# Edits to an antibody Fv modelled against FliS

The target was the flagellar secretion chaperone FliS from Gammaproteobacteria.

Target sequence: MNLALKKQFIKQYSDNYVETAVSEATPHKLVEMLYDAATRNIKLAKVFIQQGNNEKKSEHINKALAIINALRAGVDMDKGGEVAGNLFDLYDYCYRRLFEASLKNDTEVLDEILSHITSVSEAWKDMPENYRRASKAQIDQMSA

Starting Fv, numbered sequentially along each chain: VH: EVQLLESGGGLVQPGGSLRLSCAASGFTISNYYMNWVRQAPGKGLEWVSSIRVIKDITYYADSVKGRFTISRDNSKNTLYLQMNSLRAEDTAVYYCAGSLYEFGMDVWGQGTTVTVSS VL: DIQMTQSPSSLSASVGDRVTITCRSSQRIYGNLNWYQQKPGKAPKLLIFVASYLQSGVPSRFRGSGSETDFTLTISGLQPEDSATYYCQQSENYPLTFGGGTKVEIK

The two are predicted to dock like this:
């Protein structure tokens, strides 16, 4: 997924980022924003399950599914080696389980998925500055 | 029905201590961010302390750090606020409130009054 | 710390009026802005969360909007039961902070 497409997904599926923050973001920050948007939509879906609001719950689940699918589709398996394979498998697992949890309003599975995405997001945020620049090929393979 | 009920308020001398309790029913506090919010007479709302119960991470307003301790007993579904070295400016109605994640506090108790006066 | 500045501090309006309350943060916040209603002698009640989502059971005449530093609560078609004090509150960063409040009175 290229930079312009990442910005489009954040604008379309996030309710907490404004256009200037997205347009000014680095490639590393855009991926961070995608993780934040996915987790935020899952959290909001849980709130709407509590309220018995299936329409709003489905809206936010669908946004999270779209983001996870885009992250999964952006993994370059040919260039990423074992790390890319593990990320693809994680995103695939999260997508499938999120879909199942939405059908059953299973908030325990939502919490599991939040845990997985939060862990990856924290690892992404903790990447050293010089490593972030040197890892442009890794960022490109997540966006492919 | 989802409810929070505070207790433990009262009249206390400056330098004294009180322990506030907040009993929850209709939901499990372990899944919530639990808060204490106070309101001095005729004044606005002031956040005092929070606990992210599942991760056992606590936060305090600067005005109460070192004097107040937030805690909980998950088996009793109860939140606590231990208040030590009380000052006149701590006089307020103390509310217990819960939120799911960083979203708004959607569950509130009716408050318990703390008066610190000599 | 993020300071929240509400305006006006009080207003008086008639039933049926449209009233607007503003809340300005001292720093950029990314959607974690909530609105509460408090009637005398009662606990606050959540109206709006995440800047624009209506809490369950809150009438649709309440609307939240805004982003970054400028946020607005609008009441369209003011009713007698809307006489209350309204607070904004940010949950973006600790310490959590409230605005100073806006007292709405019905003429």
């Amino acid at each position: 997924m290229n930079l312009a497409l990442k910005k489009q997904f954040i604008k379309q599926y996030s309710d907490n980022y404004v256009e200037t923050a997205v347009s000014e973001a680095t490639p590393h920050k855009l991926v961070e924003m995608l993780y934040d948007a996915a987790t935020r939509n899952i959290k909001l879906a849980k709130v709407f399950i509590q309220q018995g609001n299936n329409e709003k719950k489905s809206e936010h689940i669908n946004k999270a599914l779209a983001i996870i699918n885009a992250l999964r589709a952006g993994v370059d398996m040919d260039k990423g080696g074992e790390v890319a394979g593990n990320l693809f498998d994680l995103y695939d697992y999260c997508y499938r389980r999120l879909f199942e949890a939405s059908l059953k309003n299973d908030t325990e599975v939502l919490d599991e998925i939040l845990s997985h995405i939060t862990s990856v997001s924290e690892a992404w945020k903790d990447m050293p500055e010089n490593y972030r620049r040197a890892s442009k090929a890794q960022i490109d393979q997540m966006s492919a | 029905e989802v409810q929070l009920l505070e207790s433990g308020g009262g009249l206390v001398q400056p330098g004294g201590s009180l322990r506030l309790s907040c009993a929850a029913s209709g939901f499990t506090i372990s899944n919530y961010y639990m808060n204490w919010v106070r309101q001095a007479p005729g004044k606005g709302l002031e956040w005092v302390s929070s606990i992210r119960v599942i991760k056992d991470i606590t936060y305090y307003a600067d005005s109460v750090k070192g004097r107040f301790t937030i805690s909980r007993d998950n088996s009793k579904n109860t939140l606590y606020l231990q208040m030590n070295s009380l000052r006149a400016e701590d006089t307020a109605v103390y509310y217990c409130a819960g939120s799911l994640y960083e979203f708004g506090m959607d569950v509130w108790g009716q408050g318990t009054t703390v008066t610190v006066s000599s | 710390d993020i300071q929240m500045t509400q305006s006006p501090s009080s207003l008086s309006a008639s039933v049926g009026d449209r009233v607007t309350i503003t809340c300005r943060s001292s720093q950029r916040i990314y959607g974690n802005l909530n609105w509460y209603q408090q009637k005398p002698g009662k606990a606050p009640k959540l109206l709006i969360f995440v800047a624009s989502y209506l809490q369950s059971g809150v009438p649709s005449r309440f609307r939240g909007s805004g982003s970054e530093t400028d946020f607005t609560l609008t009441i369209s078609g003011l009713q007698p039961e809307d006489s209350a004090t309204y607070y904004c509150q940010q949950s973006e960063n600790y310490p959590l902070t409230f605005g100073g409040g806006t007292k709405v009175e019905i003429k």

All structures and binding outcomes described here were computed, and none was measured.

## 1. Heavy-chain S99G

Heavy-chain S99G, in CDR-H3, was predicted to be beneficial, and this candidate became the template for further edits. Neither serine nor glycine made steady contact with FliS. Elsewhere, heavy-chain F103 gained packing against target R40 and light-chain Y30 against target V18, while heavy-chain E102 lost its salt bridge to target K43. Glycine's backbone freedom may have let the loop settle more favorably.

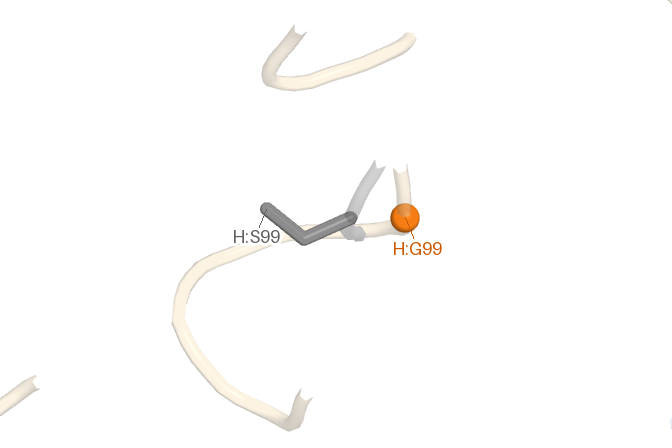
Heavy-chain S99G, with the old side chain gray and the new one orange; target residues, blue in close-ups, are too distant to appear here. Only one of the repeated predictions is pictured each time, with dashes for its possible hydrogen bonds; the text counts only contacts that most of the models share.

## 2. Heavy-chain F103W

The CDR-H3 edit heavy-chain F103W was expected to reduce affinity sharply and was not kept. Phenylalanine had rested against target R40, K43, L44 and V47, whose aliphatic portions suit a nonpolar ring. The tryptophan candidate could not be placed reliably on FliS, possibly because the larger ring did not fit this patch.

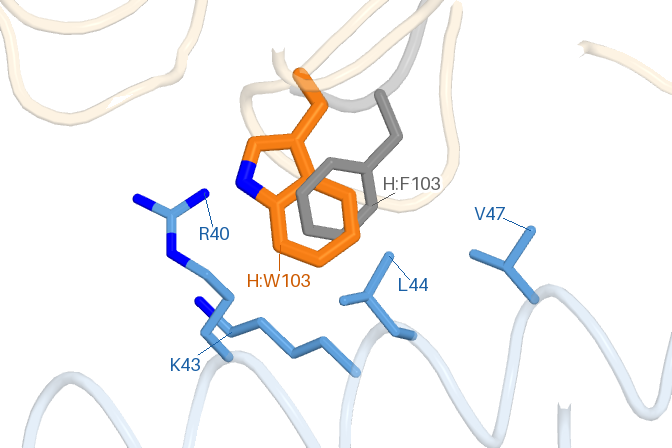
Heavy-chain F103W with target R40, K43, L44 and V47.

## 3. Heavy-chain F103P + light-chain N32T+Y94N

Combining heavy-chain F103P with light-chain N32T+Y94N was predicted to be strongly deleterious, so the template stood. The edits removed the CDR-H3 ring covering target R40, K43, L44 and V47, the CDR-L1 amide hydrogen-bonded to target R40, and a CDR-L3 tyrosine without steady contacts. No dependable pose emerged, and the edits' individual effects could not be separated.

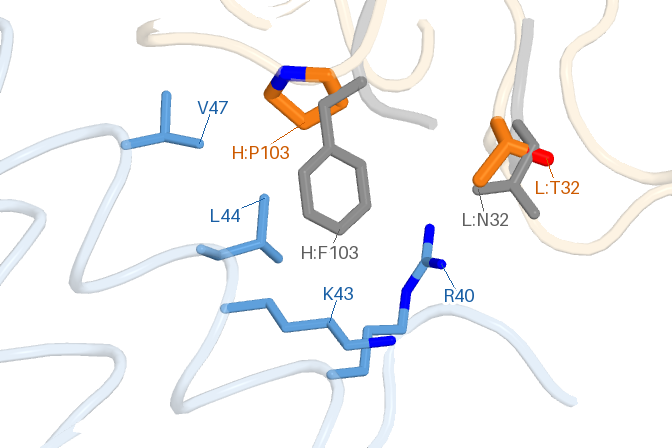
Heavy-chain F103P and light-chain N32T, laid onto the template's pose, with target R40, K43, L44 and V47.

## 4. Light-chain V50Y

Light-chain V50Y, in CDR-L2, was predicted to be neutral and was not adopted. Valine had only grazed target D15, R40 and L44, whereas tyrosine packed against them. The salt bridge from heavy-chain E102 to target K43 returned, but light-chain N32 lost its hydrogen bond to target R40. These changes may have offset one another.

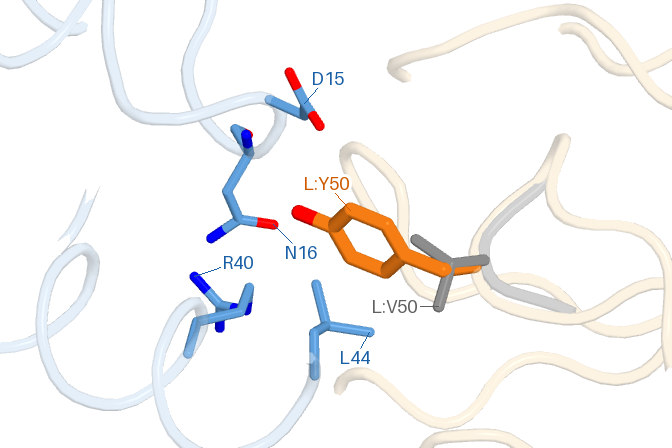
Light-chain V50Y with target D15, N16, R40 and L44.

## 5. Light-chain Y30D

Little change in affinity was expected from light-chain Y30D, and the template was retained. The CDR-L1 tyrosine had lain against target loop residues N16 and V18. Aspartate instead took part in a backbone hydrogen bond with target R40, and light-chain E68 lost its packing on target V18. An aromatic ring thus seemed dispensable here.

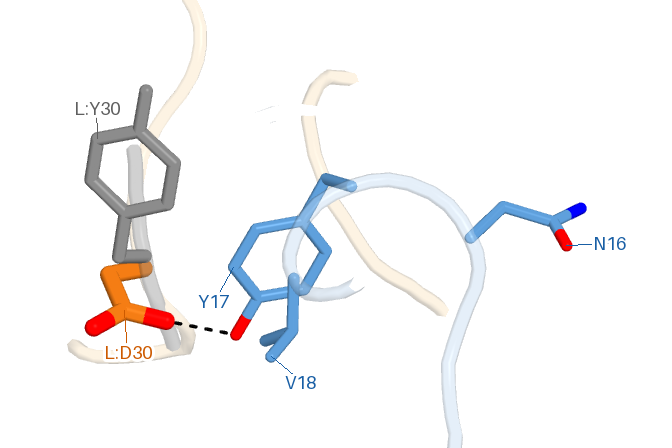
Light-chain Y30D with target N16, Y17 and V18.

## 6. Light-chain Y30W

Light-chain Y30W was expected neither to help nor to hurt, and tyrosine stayed. Tryptophan preserved the packing against target N16 and V18 and added a backbone hydrogen bond with N16. Since a small acid and a large aromatic fared alike, this position appeared permissive.

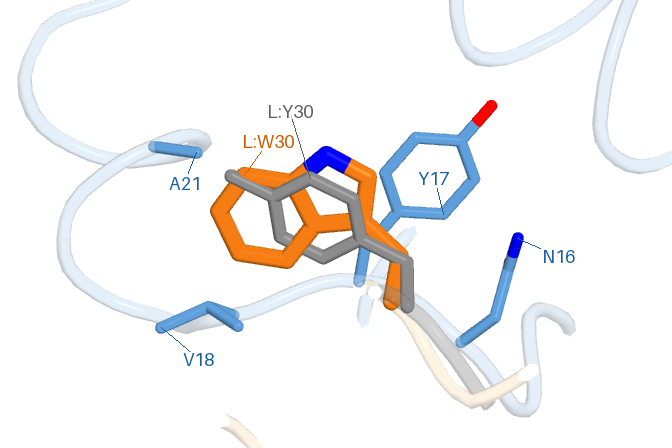
Light-chain Y30W with target N16, Y17, V18 and A21.

## 7. Heavy-chain Y101W

The candidate carrying heavy-chain Y101W was expected to be a much weaker binder and was dropped. The CDR-H3 tyrosine had packed along target K43 and K46 and hydrogen-bonded to K46. Tryptophan kept the packing and reached target L114, but lost the bond. Packing also disappeared between heavy-chain F103 and target R40, light-chain Y30 and target V18, and light-chain Y53 and target K56, suggesting that the bulkier ring disturbed the wider fit.

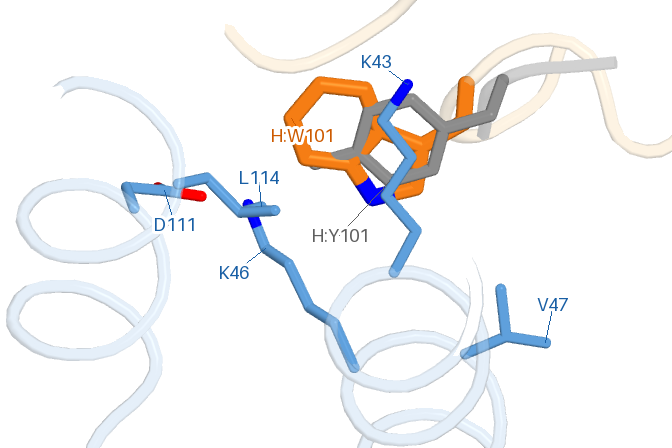
Heavy-chain Y101W with target K43, K46, V47, D111 and L114.

## 8. Heavy-chain Y32H+D106L + light-chain Q55L

Heavy-chain Y32H+D106L with light-chain Q55L was expected to hurt considerably and was discarded. Histidine in CDR-H1 lost the tyrosine's hydrogen bond to target Q50, and leucine in CDR-H3 lost the aspartate's faint contact with that residue. In CDR-L2, leucine merely brushed target Q51, to which glutamine had hydrogen-bonded. These target amides probably favor polar partners, although none of the edits was tested alone.

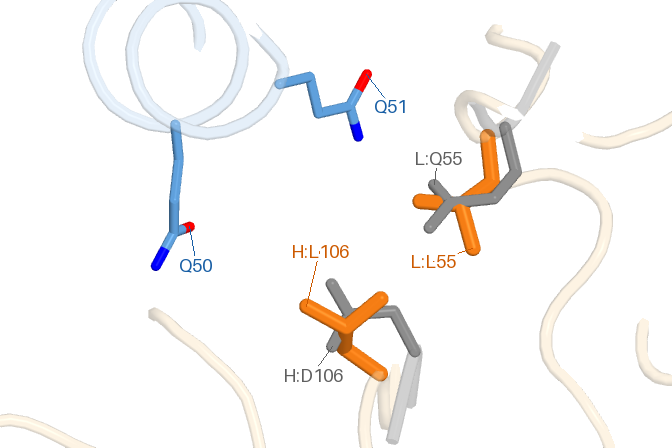
Light-chain Q55L and heavy-chain D106L with target Q50 and Q51.

## 9. Heavy-chain N31D+I54P + light-chain G31S

Together, heavy-chain N31D+I54P and light-chain G31S were expected to enhance affinity, and all entered the template. The heavy-chain positions, in CDR-H1 and CDR-H2, had no steady target contact before or after. The CDR-L1 edit exchanged a marginal contact with target R40 for one with D15. Neighboring light-chain N32 gained a hydrogen bond to target N16, while light-chain E68 stopped packing against target V18. The new bond may have contributed, but no single edit could be credited.

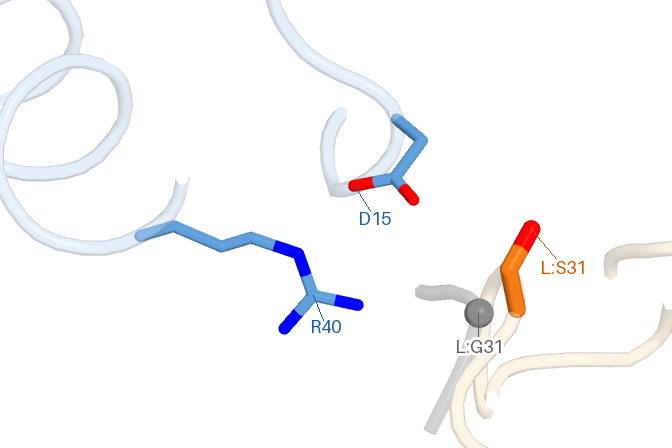
Light-chain G31S with target D15 and R40.

## 10. Heavy-chain I29F

Heavy-chain I29F was expected to give a stronger binder and was carried forward. Neither side chain at this CDR-H1 position steadily touched FliS. However, heavy-chain D31 now formed a salt bridge with target K46, while also approaching the like-charged target D111. Heavy-chain L100 gained packing against K46, and heavy-chain Y101 lost its hydrogen bond to that lysine. Phenylalanine may have repositioned the loop through packing within the antibody.

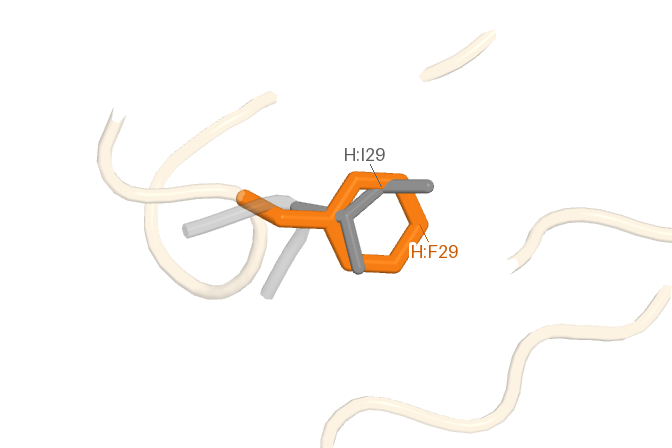
Heavy-chain I29F, with no target residue near enough to be drawn.

## 11. Heavy-chain Y32F + light-chain Y30E+N32K

Heavy-chain Y32F with light-chain Y30E+N32K was predicted to be highly deleterious and was rejected. Lacking the hydroxyl, heavy-chain F32 lost the hydrogen bond to target Q50. Light-chain E30 retained packing against target N16 but not Y17 or V18. Light-chain K32 lost the asparagine's hydrogen bonds to target N16 and R40 and put a positive charge near that arginine. The missing bonds were a plausible cause, though the edits were not separated.

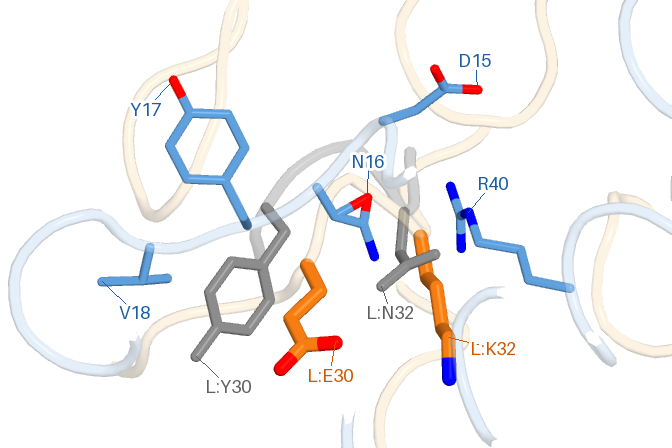
Light-chain Y30E+N32K with target D15, N16, Y17, V18 and R40.

## 12. Heavy-chain D31N+Y101T + light-chain R28L

With heavy-chain D31N+Y101T and light-chain R28L, the candidate was expected to be a weaker binder, leaving the template unchanged. Restoring asparagine removed the salt bridge to target K46, along with the like-charge approach to D111. The short threonine packed against target K43 but no longer K46. In CDR-L1, leucine contacted target V18 as arginine had. Poorer engagement of K46 may have mattered, as may the lost packing of heavy-chain L100 on target V47.

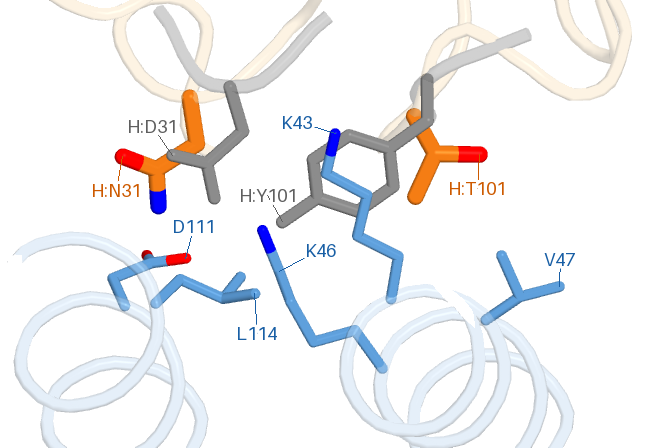
Heavy-chain D31N+Y101T with target K43, K46, V47, D111 and L114.

## 13. Heavy-chain Y33D+K55Y + light-chain R28S

Heavy-chain Y33D+K55Y plus light-chain R28S was expected to reduce affinity greatly and was set aside. In the template, heavy-chain Y33 in CDR-H1 lightly touched target K43, heavy-chain K55 in CDR-H2 skimmed target E122, and light-chain R28 packed against target V18. The candidate had no trustworthy pose, and these modest former contacts did not explain so large an effect.

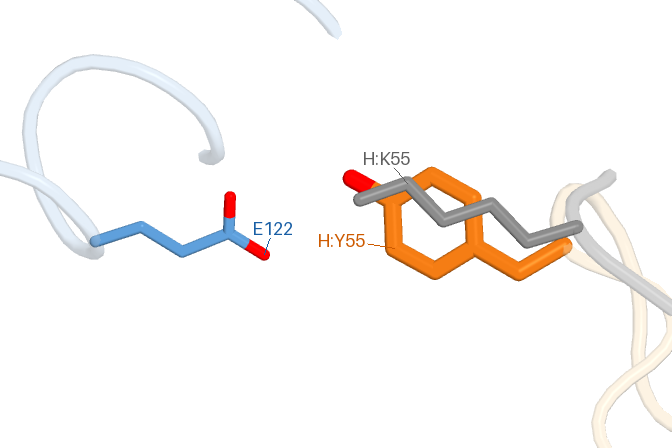
Heavy-chain K55Y, laid onto the template's pose, with target E122.

## 14. Heavy-chain L100F + light-chain Y30N+S56D

Heavy-chain L100F with light-chain Y30N+S56D was expected to hurt substantially and was not retained. In CDR-H3, phenylalanine kept leucine's packing against target V47 and Q50 but not K46. That lysine also lost its salt bridge to heavy-chain D31, although it regained a hydrogen bond to heavy-chain Y101. Light-chain N30 lost steady contact with the target loop, while light-chain D56 in CDR-L2 still packed against target Q51. Rearrangement around K46 was one possible cause among several.

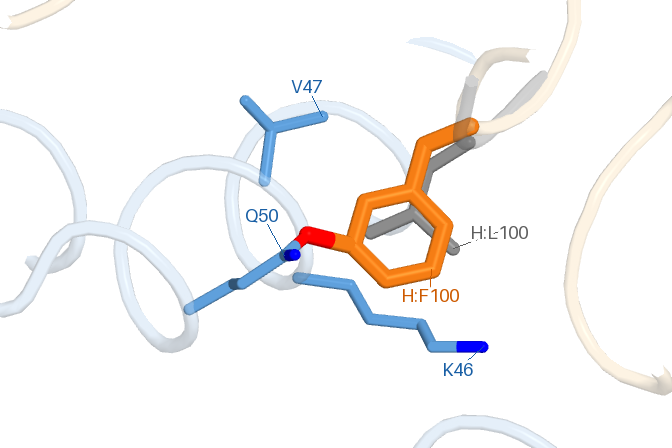
Heavy-chain L100F with target K46, V47 and Q50.

## 15. Light-chain Y53L

Light-chain Y53L, in CDR-L2, was predicted to be deleterious, so tyrosine remained. Its ring had packed against target F48, K56 and H60, with a hydrogen bond to H60. Leucine retained only the F48 contact. Hydrophobicity alone apparently could not replace tyrosine's reach and polar hydroxyl.

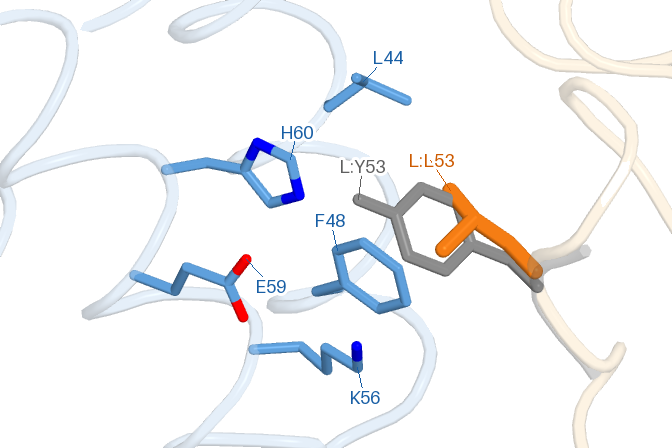
Light-chain Y53L with target L44, F48, K56, E59 and H60.

## 16. Heavy-chain Y33S

The CDR-H1 edit heavy-chain Y33S was expected to reduce affinity and was not adopted. Serine lost the tyrosine's glancing contact with target K43. Heavy-chain L100 also ceased packing against target K46, although heavy-chain F103 gained contact with target V47. Given its limited direct contact, the ring may have served mainly to support CDR-H3.

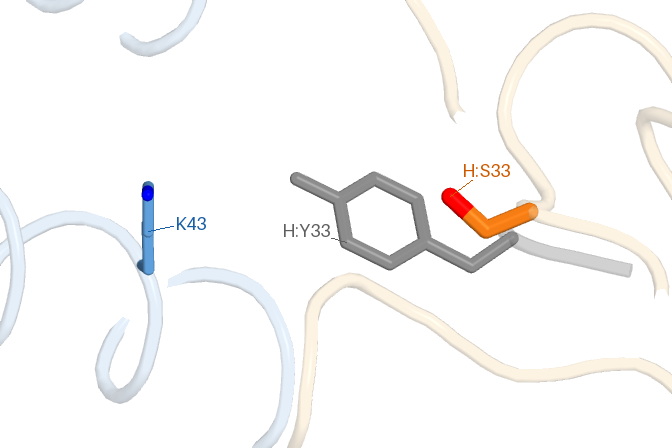
Heavy-chain Y33S with target K43.

## 17. Light-chain F49V

Light-chain F49V, a framework edit, was predicted to be severely deleterious and was rejected. Phenylalanine had packed against target V47 and F48, whereas valine made no steady contact, and the pose shifted. Hydrogen bonds from light-chain N32 to target N16 and light-chain Y53 to target H60 disappeared, as did packing of heavy-chain L100 on target K46. The ring probably helped anchor the Fv on this hydrophobic patch.

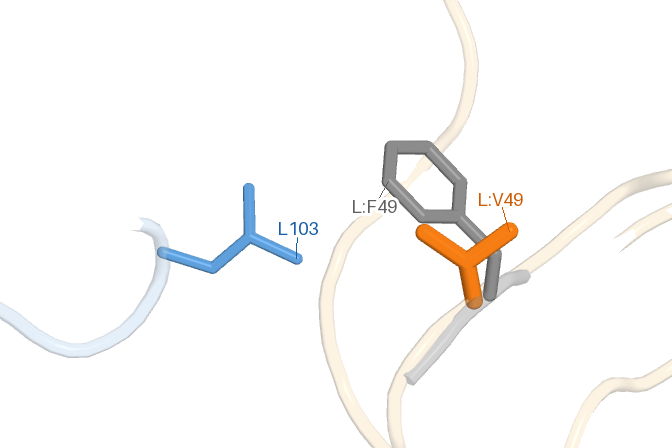
Light-chain F49V, with the template laid onto the new pose, and target L103.

## The final design and what the predictions favor

The best design was candidate 10, carrying heavy-chain I29F+N31D+I54P+S99G and light-chain G31S. It was expected to be a much stronger binder than the starting Fv, and its interface was modelled with confidence.

Final sequence: VH: EVQLLESGGGLVQPGGSLRLSCAASGFTFSDYYMNWVRQAPGKGLEWVSSIRVPKDITYYADSVKGRFTISRDNSKNTLYLQMNSLRAEDTAVYYCAGGLYEFGMDVWGQGTTVTVSS VL: DIQMTQSPSSLSASVGDRVTITCRSSQRIYSNLNWYQQKPGKAPKLLIFVASYLQSGVPSRFRGSGSETDFTLTISGLQPEDSATYYCQQSENYPLTFGGGTKVEIK

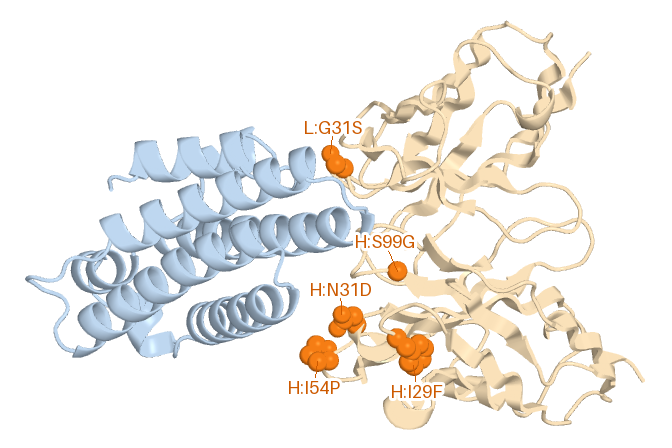
The final complex, with FliS pale blue, the Fv pale orange and side chains differing from the start as orange spheres.

The predicted gains came from positions with little or no direct contact when edited, probably by adjusting the loops around an existing interface. In that interface, the predictions favored heavy-chain L100, Y101 and F103, an aliphatic residue and medium-sized aromatics, along the target helix from R40 to Q50. They also favored an aromatic light-chain F49 against target V47 and F48, and light-chain Y53 for both packing and hydrogen bonding at target H60.

Polar partners surrounded this core: heavy-chain Y32 for target Q50, light-chain Q55 for target Q51, light-chain N32 for target N16 and R40, and acidic heavy-chain D31 for target K46. Support for these was less direct, coming from combined edits. Light-chain position 30 tolerated either aspartate or tryptophan.

The predictions disfavored tryptophan at heavy-chain positions 101 and 103, and smaller nonaromatic replacements for heavy-chain Y33 or light-chain F49 and Y53. Extra contacts were no guarantee of improvement: the salt bridge from heavy-chain E102 to target K43 returned only in candidates predicted to be neutral or deleterious.